# Antibody interface review: a Flavobacterium chemotaxis methylesterase

This site asks a binder to cover exposed hydrophobic side chains while satisfying the polar groups among them. Proline, leucine and isoleucine lie beside charged residues and open backbone, and a polar group stripped of water generally needs a new partner. The target is the chemotaxis response regulator protein-glutamate methylesterase from Flavobacterium, possibly a single domain of it, and the binder is an antibody Fv.

Target sequence: MEAASQKTFYKKVLVVDDNPTDRFIAKKMIEKCSFAQETILCESAQQALEYLIALEDEPDALPDFIFLDISMPGMDGYEFLEQYATFPEVIKAKCIILMLTTSLHPDDIERAQSNPLVIRFINKPISRDKLEMISNDFPAEN

Starting design: VH: QVQLVQSGAEVKKPGASVKVSCKAFGYTDDNYYIHWVRQAPGQGLEWVGWISMDSGKTNYAQKFQGRVTMTRDTSISTAYMELSRLRSDDTAVYYCARQLWEQVYFDIWGQGTMVTVSS VL: DIQMTQSPSSVSASVGDRVTIACRASESVHKNLNWYQQRPGKAPQLLIYAARFRHSGVPSRFSGSGSGTDFTLTINSLQPEDFATYYCQQLTLSQVTFGGGTKLEIK

Structure prediction before any mutation:
């Protein structure tokens, strides 16, 4: 029997969304597509910031992607980015932020794209086609 | 087969205006920005501004404020850049470039339009 | 405003050589740094985005690295078609800035 080939799965992704239905859909789609070995769910921006800073000394345990919802109560996605910008460079260098939106309103897009931390927008719901596009555009390192 | 096709070369006198067009083929969605970038002979790239094809909102580089106007016609997928009060140092190739809403880069460029300003 | 400084402004090299081009931002742009290739008489083409990811169809001999303020583009084993001018770019919808360019010439 030949040795099993290594898949190009991402190690870990973080989904930050206050809506339990949207979180569930995202987790199920990520699992169905075998997009990541581990999916961490956070229901608030604050919970996500606490999760990330707790891994400051373990950069290999940081997520490859952060799927970040824009519209959340309390601290929204934009306020998350303001706090995240103050984080240690080791965290910001590892994680790729993908903004989740239900709206393509130009003002929301323009506001997010004025922040250099944002690399890509994803219109909800997360789908197989969108996950395939991400893996094509941001291939895992071998 | 997405491409951007620009209008032809222009020769203008100082003080005149020029309007360059940029038509998108093979893309029917308006969910993108058209950026304008110019390149004087032997020089680097200089950003002029952008227009949202969806809303028509614009943002111009400070250097061009008051002299540039960008418009679009979504029915023919075309963006326009008009530069007024031309002077000899406006002589350049003017490119349009597309940025899809989801992206933070220019994925396709027009072929460029040479604008020559001479007396 | 963010300024982008490229170095060197030009470099002479031979087919098969390895070349490294540097780009420095005046303030952090995180990973929002793109590289474009412009062949003589042609429009620029996207090469690298988000500091290190190759655009579709770009050969693997091109690689990008960096984060924050200091970035590099590396071309391994130069080919005849690689002799061109290379530009780095930071892009936000509030401001777009290009580096001054690096002309790669055949030795």
């Amino acid at each position: 029997m030949e040795a099993a080939s290594q898949k190009t799965f991402y190690k870990k992704v973080l989904v930050v969304d206050d809506n339990p239905t949207d979180r569930f859909i995202a987790k199920k789609m990520i699992e169905k597509c075998s997009f990541a070995q581990e999916t961490i769910l956070c229901e608030s921006a604050q919970q996500a910031l606490e999760y990330l800073i707790a891994l400051e000394d373990e950069p290999d345990a940081l997520p490859d992607f952060i799927f970040l919802d824009i519209s959340m109560p309390g601290m929204d996605g934009y306020e998350f980015l303001e706090q995240y910008a103050t984080f240690p460079e080791v965290i910001k260098a590892k994680c790729i932020i993908l903004m989740l939106t239900t709206s393509l309103h130009p003002d929301d897009i323009e506001r997010a794209q004025s922040n250099p931390l944002v690399i890509r927008f994803i219109n909800k719901p997360i789908s197989r086609d969108k996950l395939e596009m991400i893996s094509n555009d941001f291939p895992a390192e071998n | 087969q997405v491409q951007l096709v620009q209008s032809g070369a222009e020769v203008k006198k100082p003080g005149a205006s020029v309007k360059v067009s940029c038509k998108a083929f093979g893309y029917t969605d308006d969910n993108y920005y058209i950026h304008w970038v110019r390149q004087a002979p032997g020089q680097g790239l200089e950003w002029v501004g952008w227009i949202s094809m969806d809303s028509g909102k614009t943002n111009y580089a400070q250097k061009f404020q008051g002299r540039v106007t960008m418009t679009r016609d979504t029915s023919i997928s075309t963006a326009y850049m008009e530069l007024s009060r031309l002077r000899s140092d406006d002589t350049a190739v003017y490119y349009c470039a597309r940025q899809l809403w989801e992206q933070v880069y220019f994925d396709i460029w027009g072929q460029g339009t040479m604008v020559t300003v001479s007396s | 405003d963010i300024q982008m400084t490229q170095s060197p402004s030009s470099v002479s090299a031979s087919v098969g050589d390895r070349v490294t081009i540097a780009c420095r931002a005046s303030e952090s742009v995180h990973k929002n740094l793109n590289w474009y290739q412009q062949r003589p008489g042609k429009a620029p083409q996207l090469l690298i985005y988000a500091a290190r990811f190759r655009h579709s169809g770009v050969p693997s001999r091109f690689s990008g690295s960096g984060s924050g303020t200091d970035f590099t583009l590396t071309i391994n084993s130069l080919q005849p078609e690689d002799f061109a001018t290379y530009y780095c770019q930071q892009l936000t919808l509030s401001q777009v800035t290009f580096g001054g360019g690096t002309k790669l010439e055949i030795k």

Every structure and binding outcome here is a computed prediction, with no measurement behind it. Numbering runs sequentially along each chain and follows no antibody convention. Each trial modifies the current lead, the best design so far.

## The light-chain loops and heavy-chain CDR-H3

In trial 1, the predicted binding outcome for light-chain H55F, compared with the starting design, is a wash. Neither histidine nor phenylalanine makes lasting contact from this CDR-L2 position. Heavy-chain E102 loses its backbone hydrogen bond to target F121 at no evident cost. The starting design remains the current lead.

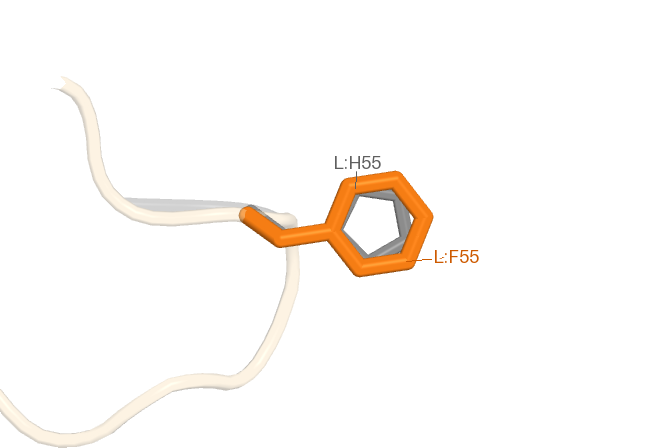
Light-chain H55F has no target residue near enough to draw; close-ups show old side chains in gray, new ones in orange and target residues in blue. Only one of the repeated predictions is pictured each time, with dashes for its possible hydrogen bonds; the text goes by what most predictions agree on, which may be fewer bonds.

Trial 2 pairs heavy-chain E102D with light-chain R52Y, and seems to hurt predicted binding. In CDR-H3, the shorter aspartate trades packing and a backbone hydrogen bond with target R120 for a salt bridge, and rests against target F121 while keeping its backbone bond there. In CDR-L2, tyrosine gives up arginine's salt bridge to target E141. That lost charge pair may be the cost, but the replacements are not separated, and both are dropped.

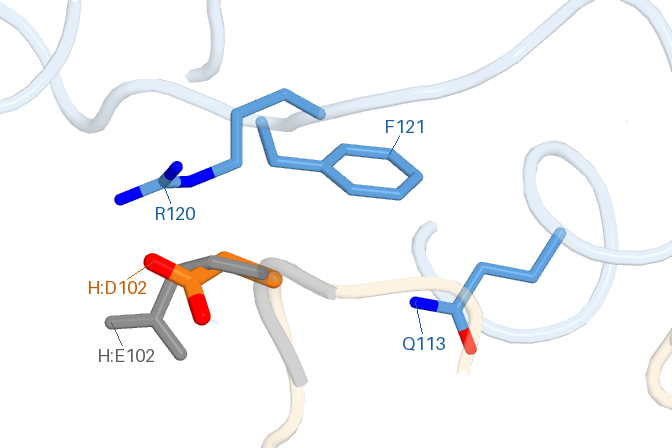
Heavy-chain E102D with target Q113, R120 and F121.

The binder with light-chain A50L, trial 3, is predicted to fall far short of the current lead. The CDR-L2 alanine sits against target I119, whereas the leucine variant cannot be placed reliably. There is probably room for little more than a methyl group, despite the hydrophobic neighbour.

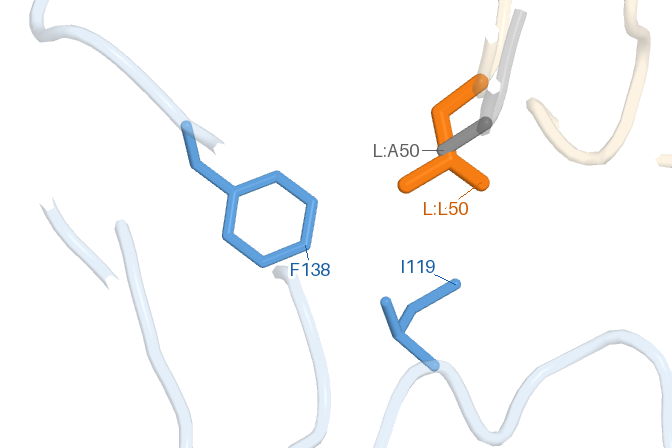
Light-chain A50L with target I119 and F138.

For light-chain L93H with S94A, trial 4, the computed outcome is a large loss. In CDR-L3, leucine lies against target E110 and Q113 and pairs backbones with Q113, while serine only grazes target S114. The variant has no dependable binding geometry. Losing leucine's more extensive contact is the likelier cause, though this trial cannot establish it.

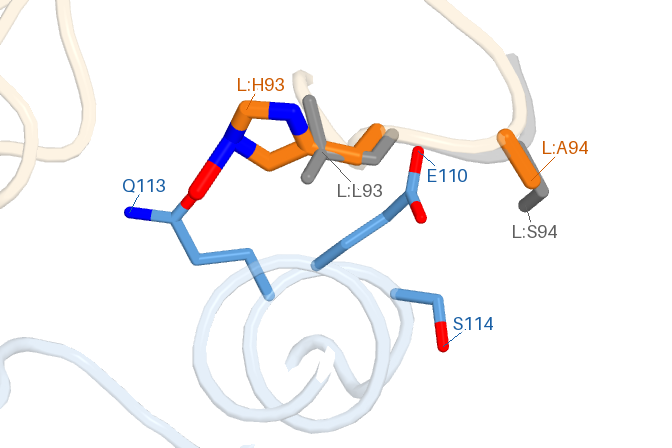
Light-chain L93H and S94A with target E110, Q113 and S114.

Trial 5, heavy-chain V104E, appears to hurt modelled binding severely. The CDR-H3 valine covers target I119, and with glutamate the complex becomes uncertain. Burying a carboxylate here plausibly costs hydration and returns little.

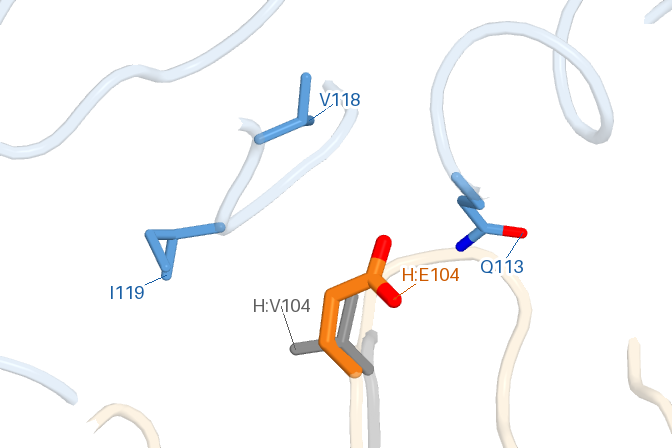
Heavy-chain V104E with target Q113, V118 and I119.

## CDR-L1, CDR-H3 and the surface around target P116

In trial 6, the binder with light-chain H30Y is predicted to outbind the current lead by a wide margin. Both CDR-L1 rings touch target K92, P116 and L117, and light-chain S67 loses its hydrogen bond to target E89, so the contacts alone do not explain the gain. The larger tyrosine may cover the proline, leucine and lysine's hydrocarbon stem more fully. H30Y is carried forward.

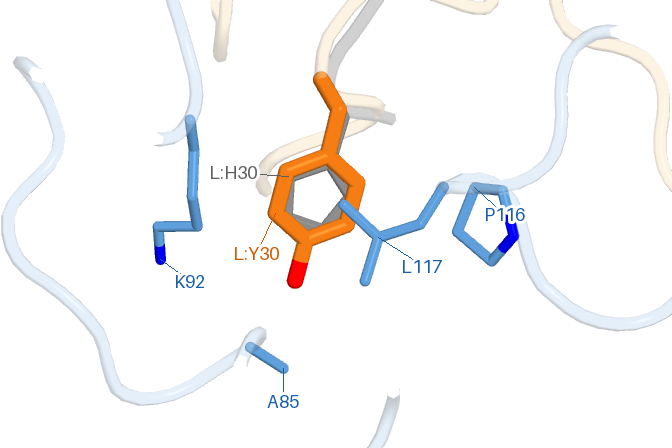
Light-chain H30Y with target A85, K92, P116 and L117.

The expected outcome for heavy-chain Q103H with light-chain Y30H, trial 7, is a large loss against the current lead. Heavy-chain H103 keeps the backbone hydrogen bond to target Q113 and adds contact with R120. Light-chain H30 keeps tyrosine's partners, but light-chain K31 and S67 lose touch with target I96 and A93, respectively. Undoing the previous gain could account for the result, leaving the effect of Q103H unknown.

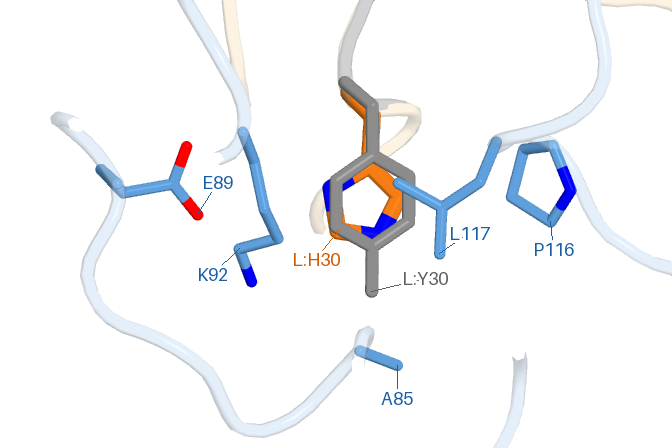
Light-chain Y30H with target A85, E89, K92, P116 and L117.

Trial 8, heavy-chain V104L, seems to weaken predicted binding. Leucine retains target I119 and reaches Q113, but backbone hydrogen bonds from heavy-chain E102 to target F121 and from heavy-chain Q103 to target Q113 disappear. The added bulk may push CDR-H3 out of register.

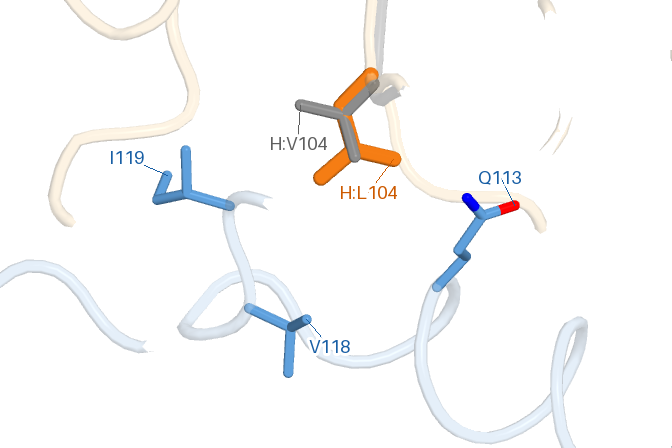
Heavy-chain V104L with target Q113, V118 and I119.

The binder with heavy-chain Q99Y, trial 9, underperforms the current lead in the prediction. This CDR-H3 glutamine hydrogen-bonds to target Q113, whereas tyrosine merely leans on it. The same backbone bonds vanish as in trial 8, again suggesting that extra bulk disturbs the loop.

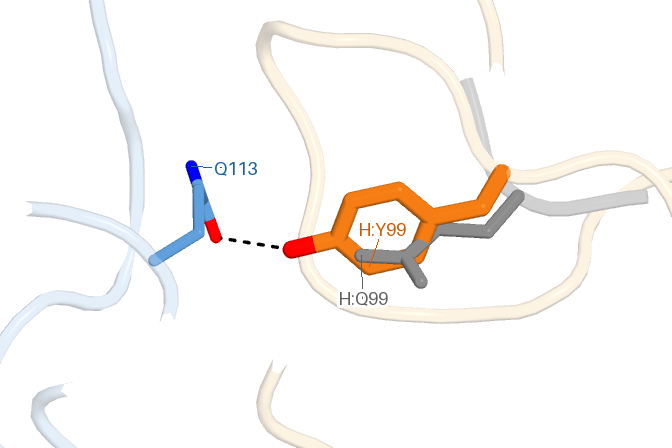
Heavy-chain Q99Y with target Q113.

For light-chain N32Y, trial 10, the modelled binding outcome is a large loss. The compact CDR-L1 asparagine rests on target P116, and the variant finds no convincing position on the target. A ring probably overfills this spot, although one is favored just two residues away.

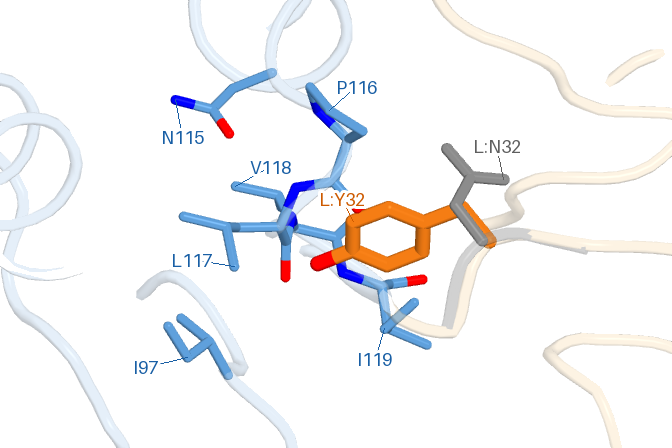
Light-chain N32Y, laid onto the earlier design's pose, with target I97 and N115 through I119.

Trial 11, heavy-chain V104K, seems to help predicted binding. Lysine exchanges valine's contact with target I119 for packing along Q113 and hydrogen bonds to the backbone of N115 and V118. Its flexible stem apparently delivers an ammonium group to carbonyl oxygens, which valine, leucine and glutamate cannot satisfy. The gain comes even though heavy-chain Q99 loses its bond to target Q113 and light-chain N32 leaves target P116. V104K joins the current lead.

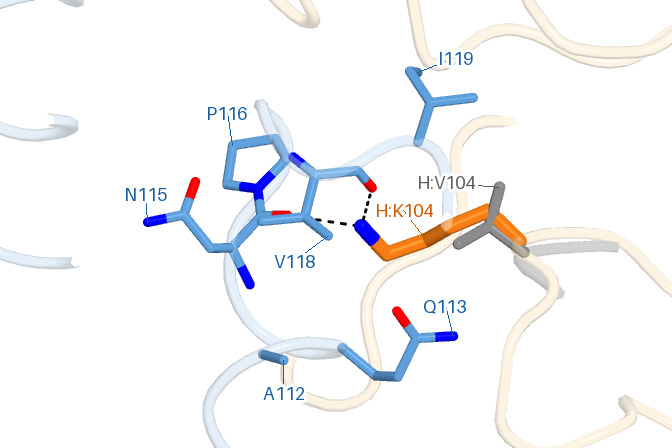
Heavy-chain V104K with target A112, Q113, N115, P116, V118 and I119.

In trial 12, the binder with light-chain Y30H alone is expected to trail the current lead. Histidine still meets target K92, P116 and L117, and light-chain N32 regains target P116. The preference for tyrosine therefore persists alongside the new lysine, presumably through a better fit to the same partners.

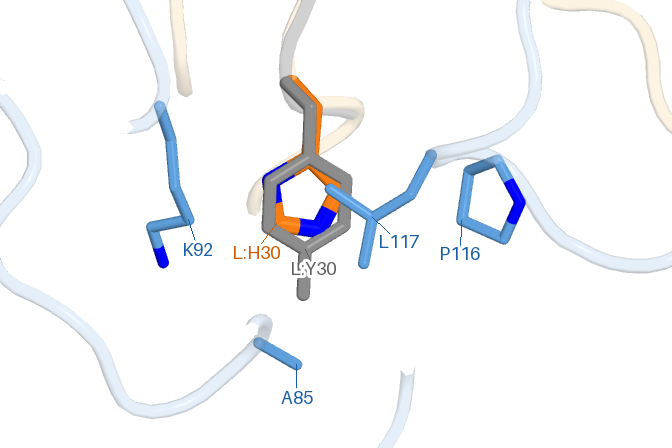
Light-chain Y30H with target A85, K92, P116 and L117.

The computed outcome for heavy-chain E102S with light-chain T92V, trial 13, is a large loss. Serine stays against target F121 but no longer reaches R120. In CDR-L3, valine keeps threonine's contacts with target S114 and P116 but lacks its hydroxyl. Heavy-chain W50 also loses contact with target E110, and light-chain S94 loses a hydrogen bond to target S114. Either replacement, or both, could be responsible.

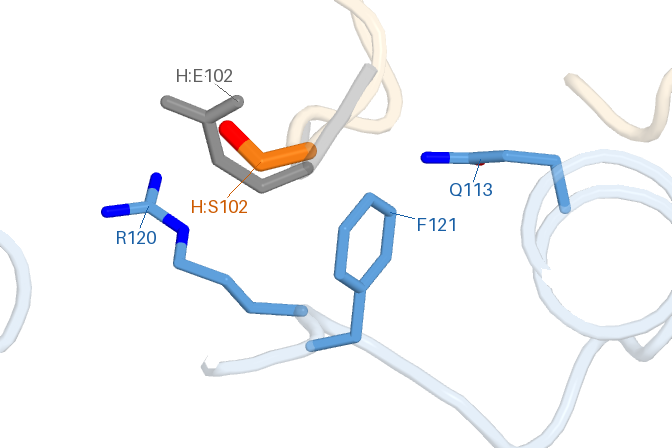
Heavy-chain E102S with target Q113, R120 and F121.

Trial 14, heavy-chain K104R, appears to hurt modelled binding. Arginine keeps lysine's contacts, adds hydrogen bonds to target Q113 and the backbone of A112 and Q113, and touches I119. Heavy-chain Q99 also recovers its bond to target Q113. This richer network does not explain the loss, though the broad guanidinium group may fit with some strain. Lysine stays.

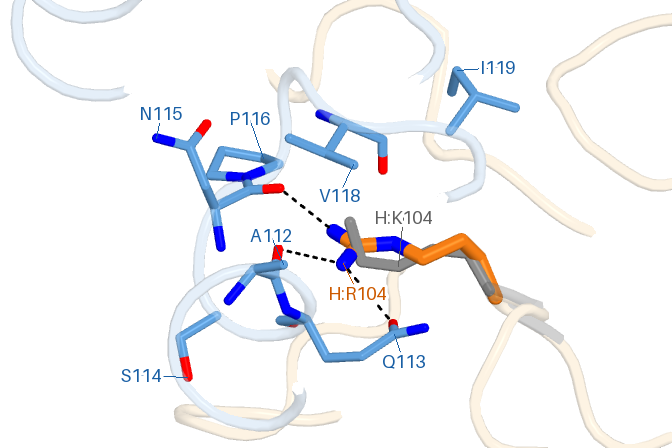
Heavy-chain K104R with target A112 through P116, V118 and I119.

## The helical surfaces at target A93 and E110

In trial 15, the binder with heavy-chain K57H and light-chain K31L is predicted to outbind the current lead. In CDR-H2, histidine stays against target E110, with a hydrogen bond replacing the salt bridge. In CDR-L1, leucine still touches target A93 but gives up lysine's bond to that backbone and its contact with target I96. Heavy-chain Y33 now reaches target E110 and light-chain Y30 reaches target A85, while heavy-chain W101 leaves target L104. Closer seating of these tyrosines may outweigh the losses. Both replacements are carried forward, and neither can take sole credit.

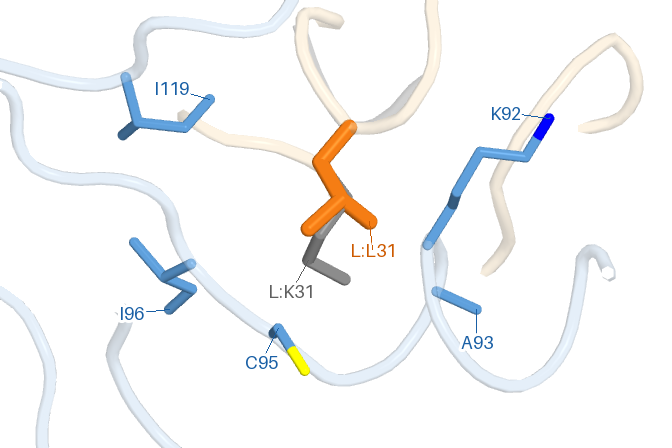
Light-chain K31L with target K92, A93, C95, I96 and I119.

For heavy-chain W101L, trial 16, the predicted outcome against the current lead is a wash. Leucine preserves this CDR-H3 position's packing with target I109 and F121 and its backbone hydrogen bond to Q113, although heavy-chain Y33 loses target E110. A smaller hydrophobic side chain seems sufficient but brings no advantage, so tryptophan stays.

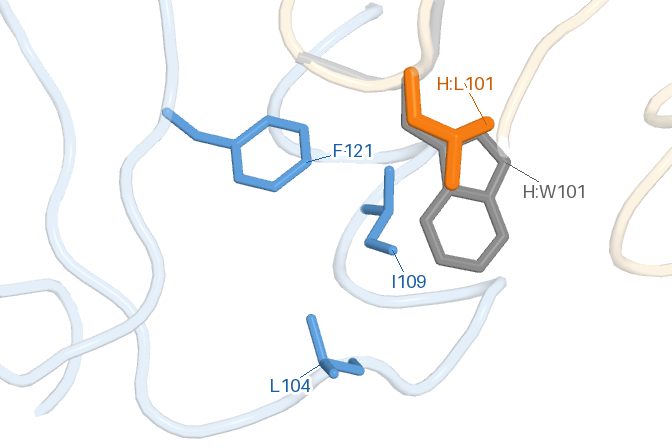
Heavy-chain W101L with target L104, I109 and F121.

## The whole interface

The best design comes from trial 15 and carries heavy-chain K57H and V104K with light-chain H30Y and K31L. It is predicted to bind far better than the start, and its interface is modelled with confidence.

Final design: VH: QVQLVQSGAEVKKPGASVKVSCKAFGYTDDNYYIHWVRQAPGQGLEWVGWISMDSGHTNYAQKFQGRVTMTRDTSISTAYMELSRLRSDDTAVYYCARQLWEQKYFDIWGQGTMVTVSS VL: DIQMTQSPSSVSASVGDRVTIACRASESVYLNLNWYQQRPGKAPQLLIYAARFRHSGVPSRFSGSGSGTDFTLTINSLQPEDFATYYCQQLTLSQVTFGGGTKLEIK

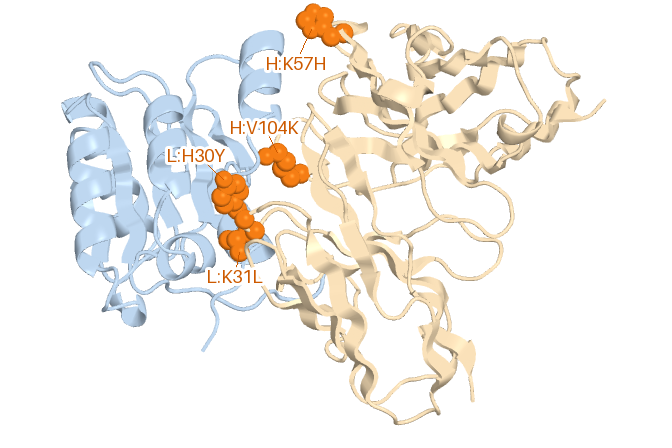
The final complex, with the target in pale blue, the binder in pale orange and side chains that differ from the start as orange spheres.

The predictions most clearly favor tyrosine at light-chain 30, over target K92, P116 and L117, and lysine at heavy-chain 104, donating hydrogen bonds to the target backbone at N115 and V118. Heavy-chain H57 and light-chain L31 are favored as a pair. Either tryptophan or leucine at heavy-chain 101 can cover target I109 and F121.

They also favor keeping compact residues at light-chain A50 and N32, and glutamine at heavy-chain 99. Paired replacements give weaker support for retaining heavy-chain E102 beside target R120, light-chain R52 opposite target E141, and light-chain T92 and L93 along the target stretch from E110 to P116. The changes to avoid are glutamate, leucine or arginine at heavy-chain 104, histidine at light-chain 30, and added bulk that crowds target P116 and I119 or costs CDR-H3 its backbone hydrogen bonds.